Scientist: One isoleucine stands out in this site, an oily side chain amid a run of acidic loop residues. It belongs to our target, a bacterial RES domain-containing protein: MPHLQDYPEDIDCTWLGVDRTGAVAAFVTAGKGEIPTVLLADAAVDILQVETMLMDLPVVGDAVMHVTLPRPDDYLAMASRGVHVYDWTGHGYTRVATPATAIQYSALRDELQVMARLATFDSVDFRQCPSLSIGDLIEAIQSRF

The starting minibinder is: MDEEVVRTFRIVAGGNTWVVTVLKIRDPETGEWERAVRVRREDSPEERIFAGGKIRIFRDADDVLVVRNRDEETRFN

Backbone model:
């Protein structure tokens, strides 16, 4: 039975994905950003807890902001844990922060590994991709709508 | 009913367990349903509710639960 989870409209939250190299990105929705439906329909982890769980990971290095934002510390805190950070622009996700030391998804706690692997970008390298959309995910995930 | 619970989950922050309830409430002035979040400590009946506009629930670098709503932050100590 699907969980019948509503899209968390107006609640700014974060989901995770993995690129073709095993690197991790966090996608900040700003309350409106696209979320792969598989992450809402059958998640071992409530998507609204993902940021909190991510922040339990140790800091592994420095991080760099790529845009000027009012509260860069929020994005830098995520990226310093080794994940690339994308923020919803209204039309797609734009990379706003990058880690100096990137982690592999196997460094995530088990619940987050499961979620992140459901959103695999088979043709993407996050270091070389300043913009992404859900359309860049593998077809099987996208067709579950 | 003037509210509908969507889901409930827990966040540990600052040595406390916080119960976070996501719900929809009906604005009595407009009749429109809007997203809301209710936060309370697990061991306390005292709660705060945040409704309308963008809501973000997170734990900051100091291990403090924060709710940001309509550009206003509330810290839960």
């Amino acid at each position: 039975m699907p969980h019948l989870q509503d899209y968390p409209e107006d609640i700014d939250c974060t989901w995770l994905g993995v690129d073709r190299t095993g690197a991790v990105a966090a996608f900040v929705t700003a309350g409106k950003g696209e979320i792969p439906t598989v992450l809402l329909a059958d998640a071992a982890v409530d998507i609204l807890q993902v940021e909190t769980m991510l922040m339990d990971l140790p800091v592994v290095g420095d991080a760099v902001m790529h845009v000027t934002l009012p509260r860069p510390d929020d994005y830098l805190a995520m990226a310093s844990r080794g994940v690339h950070v994308y923020d919803w622009t209204g039309h797609g996700y734009t990379r706003v922060a990058t880690p100096a030391t990137a982690i592999q998804y196997s460094a995530l706690r088990d619940e987050l590994q499961v979620m992140a692997r459901l959103a695999t970008f088979d043709s993407v390298d996050f270091r070389q991709c300043p913009s992404l959309s859900i359309g860049d995910l593998i077809e099987a995930i996208q067709s579950r709508f | 009913m003037d509210e509908e619970v969507v889901r409930t989950f827990r966040i540990v922050a600052g040595g406390n367990t916080w119960v976070v309830t996501v719900l929809k409430i009906r604005d009595p002035e407009t009749g429109e349903w809007e997203r809301a979040v209710r936060v309370r400590r697990e061991d306390s009946p005292e709660e705060r509710i945040f409704a309308g506009g963008k809501i973000r629930i997170f734990r900051d670098a100091d291990d403090v639960l924060v709710v940001r709503n309509r550009d206003e932050e509330t810290r839960f100590n």

Colleague: That is target I11, flanked by E9, D10 and D12, with helices nearby. Every structure and change in binding here is computed, not measured. Each mutant is compared with the reference, the best design so far.

Scientist: Take binder F9->L, I11->V, R59->H and E73->N. F9 lies against target L48 and Q49, R59 pairs with target D56, and the other two graze target T52 and R71. Is affinity predicted to fall?

Colleague: Yes, it falls. L9 keeps target L48 but trades Q49 for D46, V11 and N73 lose touch, and H59 only rests on target T52. The lost salt bridge may matter.

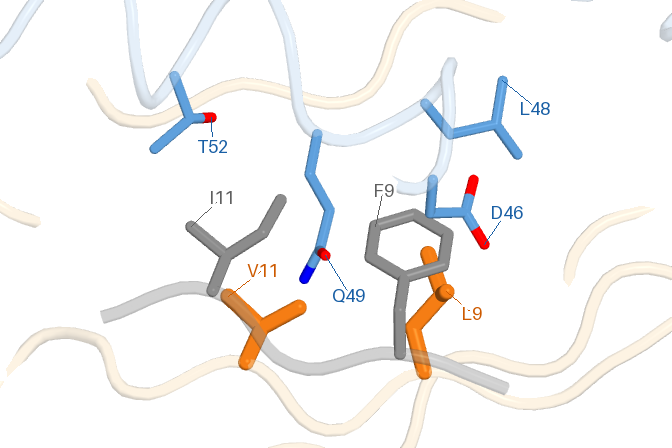
F9->L and I11->V near target D46, L48, Q49 and T52, with old side chains gray, new ones orange and target residues blue. Here and below, any dashes link polar atoms that lie close in one sampled model; a bond that most other predictions lack is treated as absent in the text.

Scientist: Next are K54->T and F58->K. Loop residue K54 touches target D12 and A30, while strand residue F58 brushes target E51. Is predicted binding stronger or weaker?

Colleague: Stronger, so both replacements enter the reference. T54 still touches target D12, binder R56 gains a salt bridge there, and K58 forms one with target D74. Lysine probably suits that acidic patch better than phenylalanine, though neither replacement is isolated.

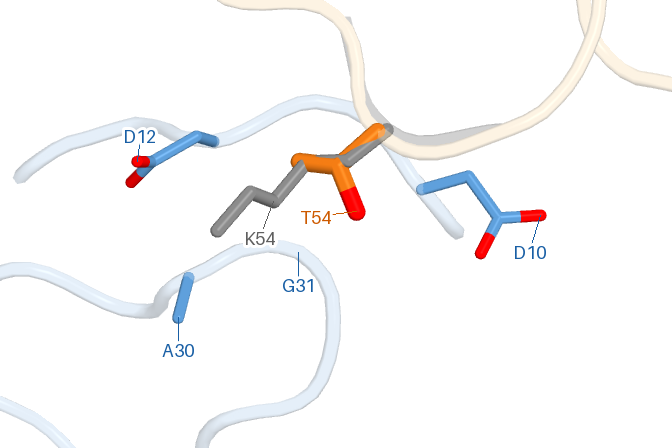
K54->T beside target D10, D12, A30 and G31.

Scientist: Consider R10->S, T54->L, I55->H and E73->Q. The backbones of R10 and I55 bond to target Q49 and to D10 and D12, respectively. T54 touches target D12, and E73 pairs with target R71. Is this a poorer predicted binder?

Colleague: Yes, much poorer. The backbone bonds survive and L54 touches more of the loop, but Q73 keeps only a hydrogen bond to target R71. Putting leucine and histidine against that loop may also carry a cost.

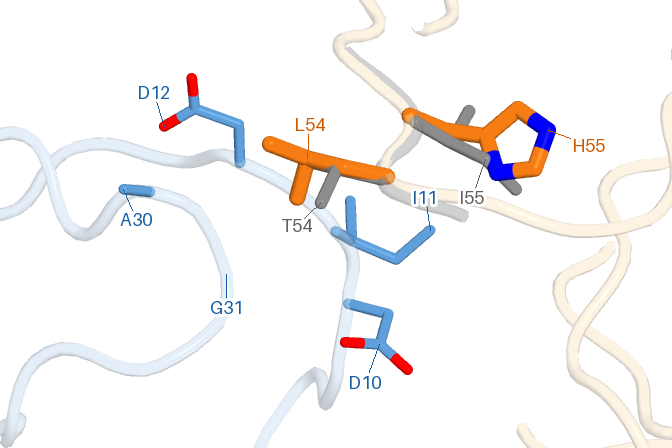
T54->L and I55->H beside target D10, I11, D12, A30 and G31.

Scientist: Do R35->F and G53->N reduce predicted affinity? R35 bonds to the backbone of target E9 and lies along D10 and I11; G53 skims target D10.

Colleague: Yes, sharply. F35 rests on target E9 without that hydrogen bond, and N53 still only skims D10. Phenylalanine seems ill suited to an acidic loop, but either replacement could be responsible.

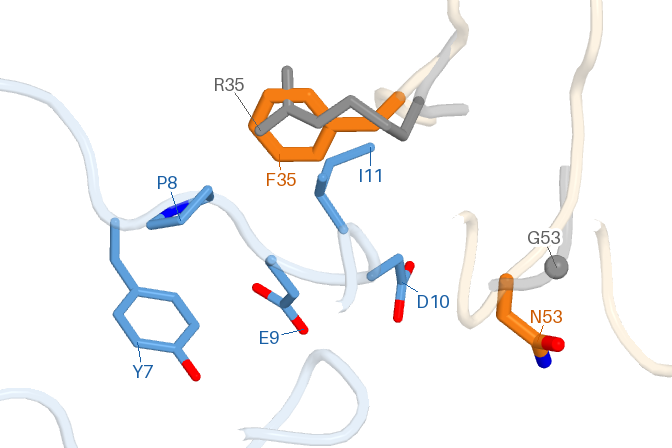
R35->F and G53->N near target residues Y7 through I11.

Scientist: Does G53->A alone, at that glancing contact with target D10, strengthen or weaken predicted binding?

Colleague: It weakens it greatly, with contacts essentially unchanged. Perhaps the binder's loop needs a backbone shape that glycine adopts most easily. So R35->F need not explain the previous loss.

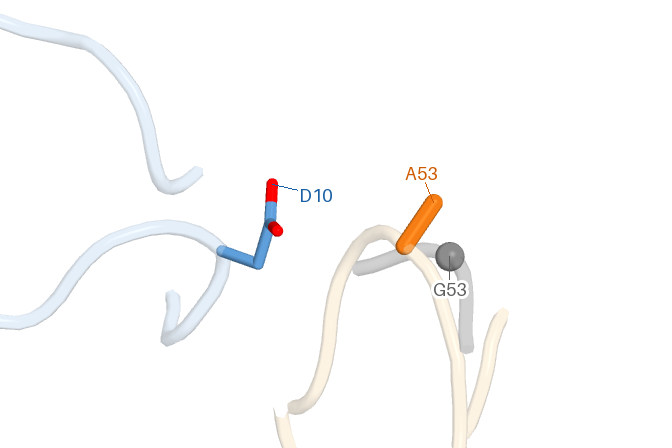
G53->A beside target D10.

Scientist: Now T54->S, I55->E, R59->P and D71->P. T54 and I55 contact target D12 and I11, R59 holds target T52 and D56, and binder D71 has no lasting contact. Is the mutant predicted to be poorer?

Colleague: Yes, far poorer, and the pose shifts. E55 keeps its backbone bonds but leaves target I11 for A30, and P59 loses the salt bridge. Glutamate is probably repelled by the acidic loop, and proline may distort the strand.

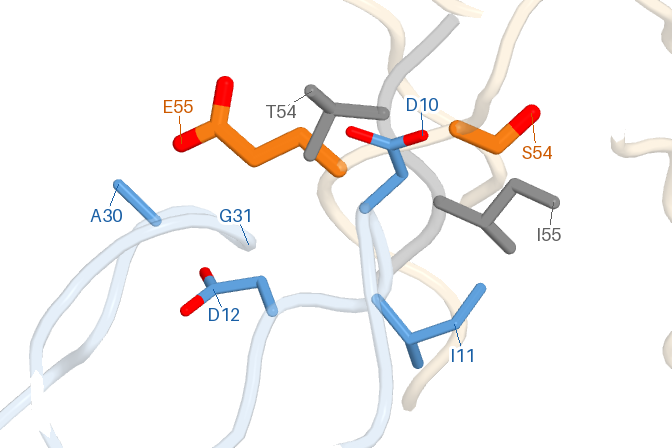
I55->E and T54->S beside target D10, I11, D12, A30 and G31.

Scientist: V6 only grazes target D6. Does V6->K lower predicted affinity?

Colleague: No, it raises it, and K6 joins the reference. Lysine also only grazes D6, while binder V22 and I57 now meet target I11. The contacts offer no clear explanation; general attraction to an acidic surface may help.

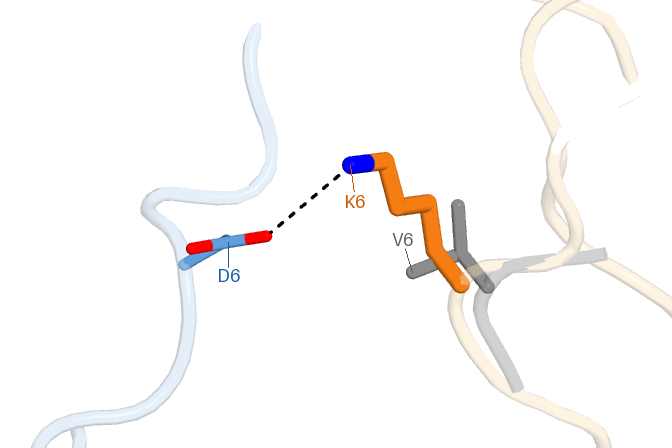
V6->K beside target D6.

Scientist: What about R7->H, G14->S, I57->V and D60->N? R7 pairs with target D46 and touches D6 and L48, I57 meets target I11, D60 brushes target M55, and G14 has no stable contact. Stronger or weaker?

Colleague: Predicted stronger, and all four are kept. H7 hydrogen-bonds to target D46, V57 grazes target L48, and S14 and N60 change no contacts. Removing the negative charge at 60 might help, but credit can't be assigned.

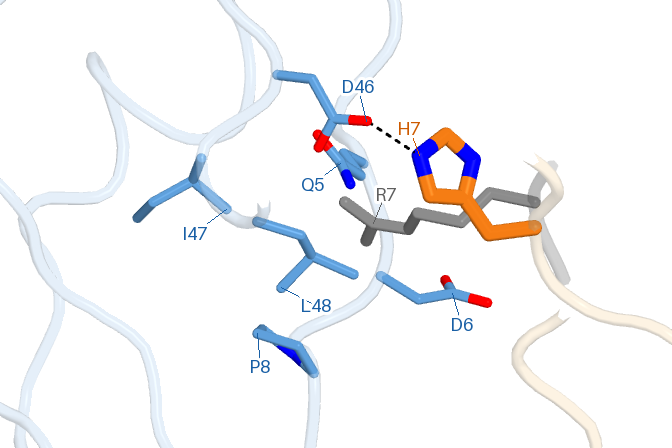
R7->H near target Q5, D6, P8, D46, I47 and L48.

Scientist: Take F9->H, G53->K, R56->H and R59->N. F9 covers target L48 and Q49, G53 skims target D10, R56 pairs with target D12, E51 and D74, and R59 with D56. A poorer binder in the model?

Colleague: Yes, poorer, in a different pose. H9 moves to the target's acidic loop, K53 and H56 lose contact, and N59 bonds to target Q49 and T52. Losing the arginines' salt bridges plausibly unseats the binder.

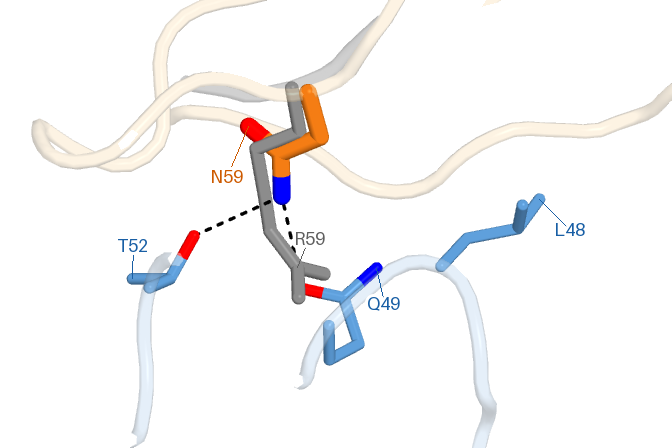
R59->N near target L48, Q49 and T52, with the old binder laid onto the new pose.

Scientist: Do R35->S, T54->N, K58->F and D71->E cut predicted affinity? R35 and T54 lie on the target's acidic loop, K58 pairs with target E51 and D74, and D71 has no lasting partner.

Colleague: Yes, they cut it. S35 bonds to target E9 and D10, N54 to A30 and E71 to R71, but F58 cannot form salt bridges. The new hydrogen bonds apparently don't repay the lost charges.

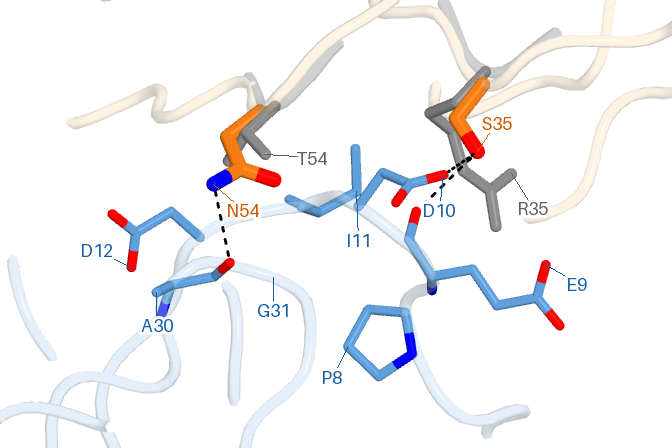
R35->S and T54->N near target P8 through D12, A30 and G31.

Scientist: Next, V22->I, R35->Q, N60->L and R68->K. V22 and R35 touch target I11, N60 brushes target M55, and R68 pairs with target D74 beside R71. Does predicted binding strengthen or weaken?

Colleague: It weakens considerably. I22 adds target L48, L60 grazes target D74, and K68 keeps its salt bridge. Q35 still bonds to target E9 but loses D10, and binder R56 loses target E51, so weaker electrostatics may contribute.

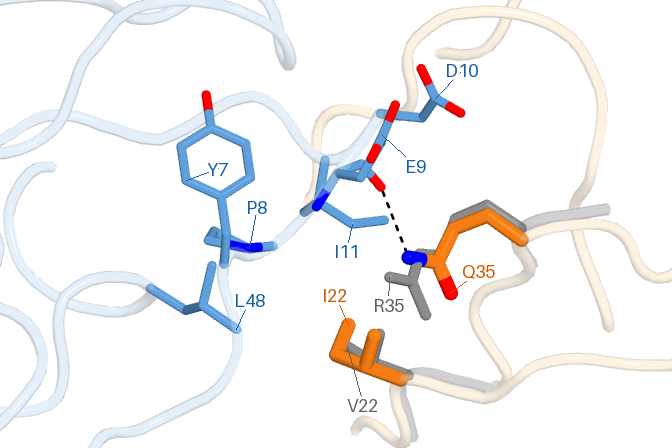
R35->Q and V22->I near target Y7 through I11 and L48.

Scientist: Is V22->I alone, where valine touches target I11, a poorer predicted binder?

Colleague: No, an equivalent one, so the reference stands. Isoleucine reaches target L48 as well, without evident benefit. The previous loss therefore probably came from the other replacements.

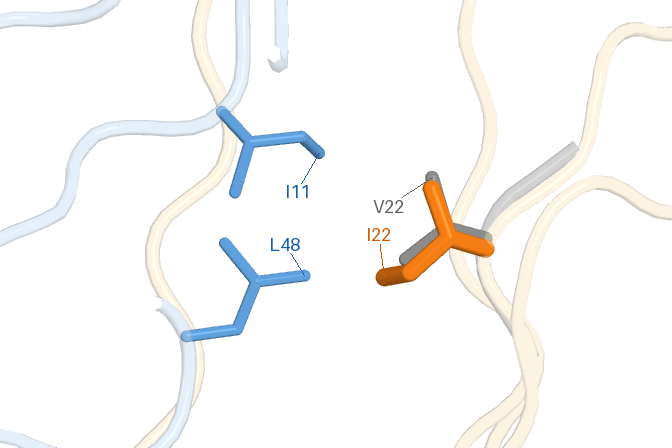
V22->I beside target I11 and L48.

Scientist: F9 sits on target L48 and Q49, and R10 brushes Q49. Do F9->R and R10->H reduce predicted affinity?

Colleague: Yes, substantially. R9 leaves both for a salt bridge with target D46, and H10 loses contact. Even on this acidic target, a charge seems a poor trade for a ring covering leucine.

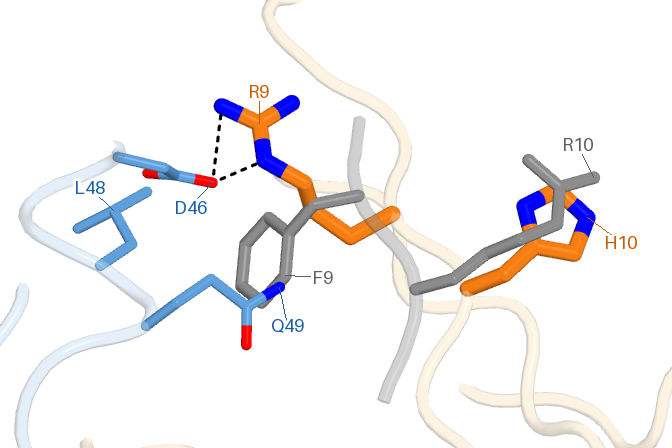
F9->R and R10->H near target D46, L48 and Q49.

Scientist: And H7->R with R48->I? H7 bonds to target D46, while R48 has no stable contact. Is predicted binding stronger or weaker?

Colleague: Neither; it stays about the same, and the reference is unchanged. R7 pairs with target D46 and reaches Q5, D6 and L48, while I48 stays clear. Either histidine or arginine seems adequate at 7.

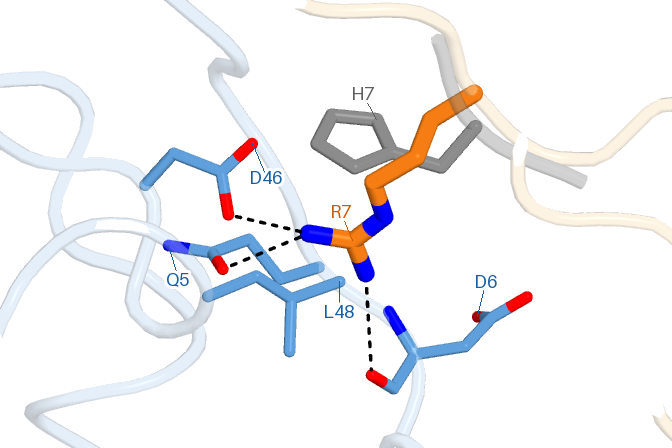
H7->R near target Q5, D6, D46 and L48.

Scientist: Consider V57->G, K58->Y, R59->M and E73->F. V57 grazes target L48, K58 pairs with target E51 and D74, R59 with D56, and E73 with R71. Is this predicted to bind more poorly?

Colleague: Yes, far more poorly, and no reliable placement emerges, so new contacts are unknown. Removing those charges while putting glycine in a strand probably costs both attraction and stability.

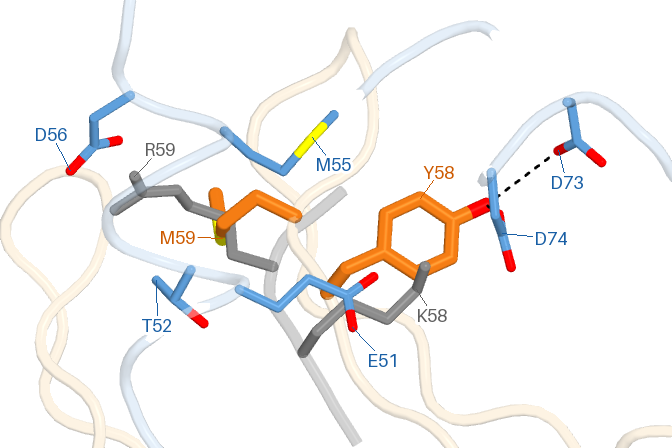
K58->Y and R59->M near target E51, T52, M55, D56, D73 and D74.

Scientist: Do F9->N and T54->R lower predicted affinity? F9 rests on target L48 and Q49, and T54 on target D12.

Colleague: Yes, steeply. R54 forms a salt bridge with target D12, but N9 loses contact. Uncovering target L48 may be the cost, although a long side chain at 54 could also fit badly.

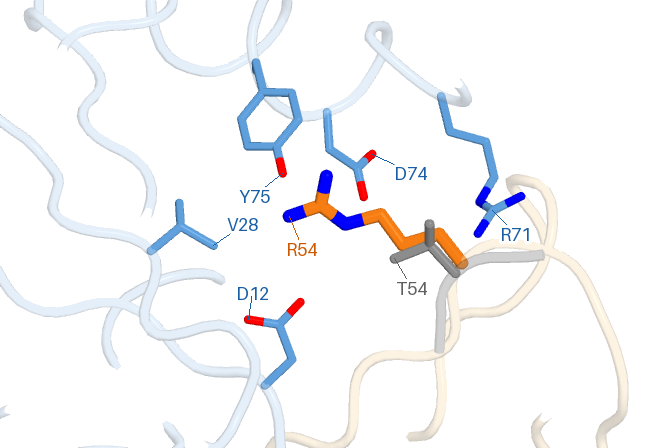
T54->R near target D12, V28, R71, D74 and Y75, with the old binder laid onto the new pose.

Scientist: Which design comes out best?

Colleague: The one carrying V6->K, R7->H, G14->S, K54->T, I57->V, F58->K and D60->N. It is predicted to bind far better than the start, with a confidently modelled interface: MDEEVKHTFRIVASGNTWVVTVLKIRDPETGEWERAVRVRREDSPEERIFAGGTIRVKRNADDVLVVRNRDEETRFN

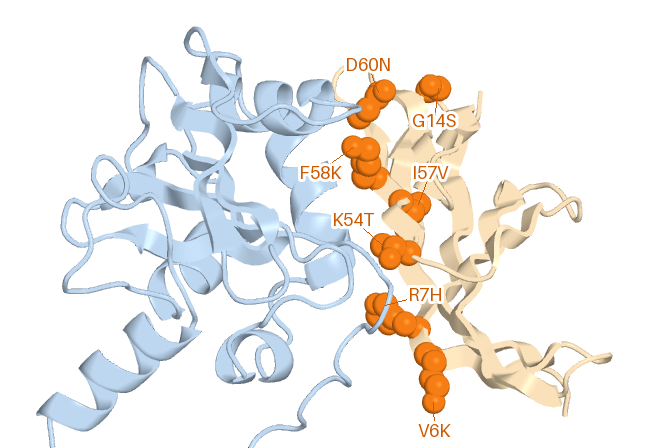
The whole final complex, target pale blue and binder pale orange, with side chains that differ from the start as orange spheres.

Scientist: So what does this target want?

Colleague: The predictions favor positive side chains facing its acids: binder R56, K58 and R68 around target D74, R59 at D56, and R35 along the acidic loop, plus lysine at 6. Binder E73 complements target R71. They also favor F9 over target L48, valine or isoleucine at 22 against target I11, histidine or arginine at 7 for target D46, and T54 beside I55, whose backbone bonds to target D10 and D12.

Keep glycine at 53. Avoid stripping charge from binder positions 56, 58 and 59, or trading F9 for something smaller or polar, though that evidence comes from combined replacements. Extra contacts alone don't ensure better predicted binding.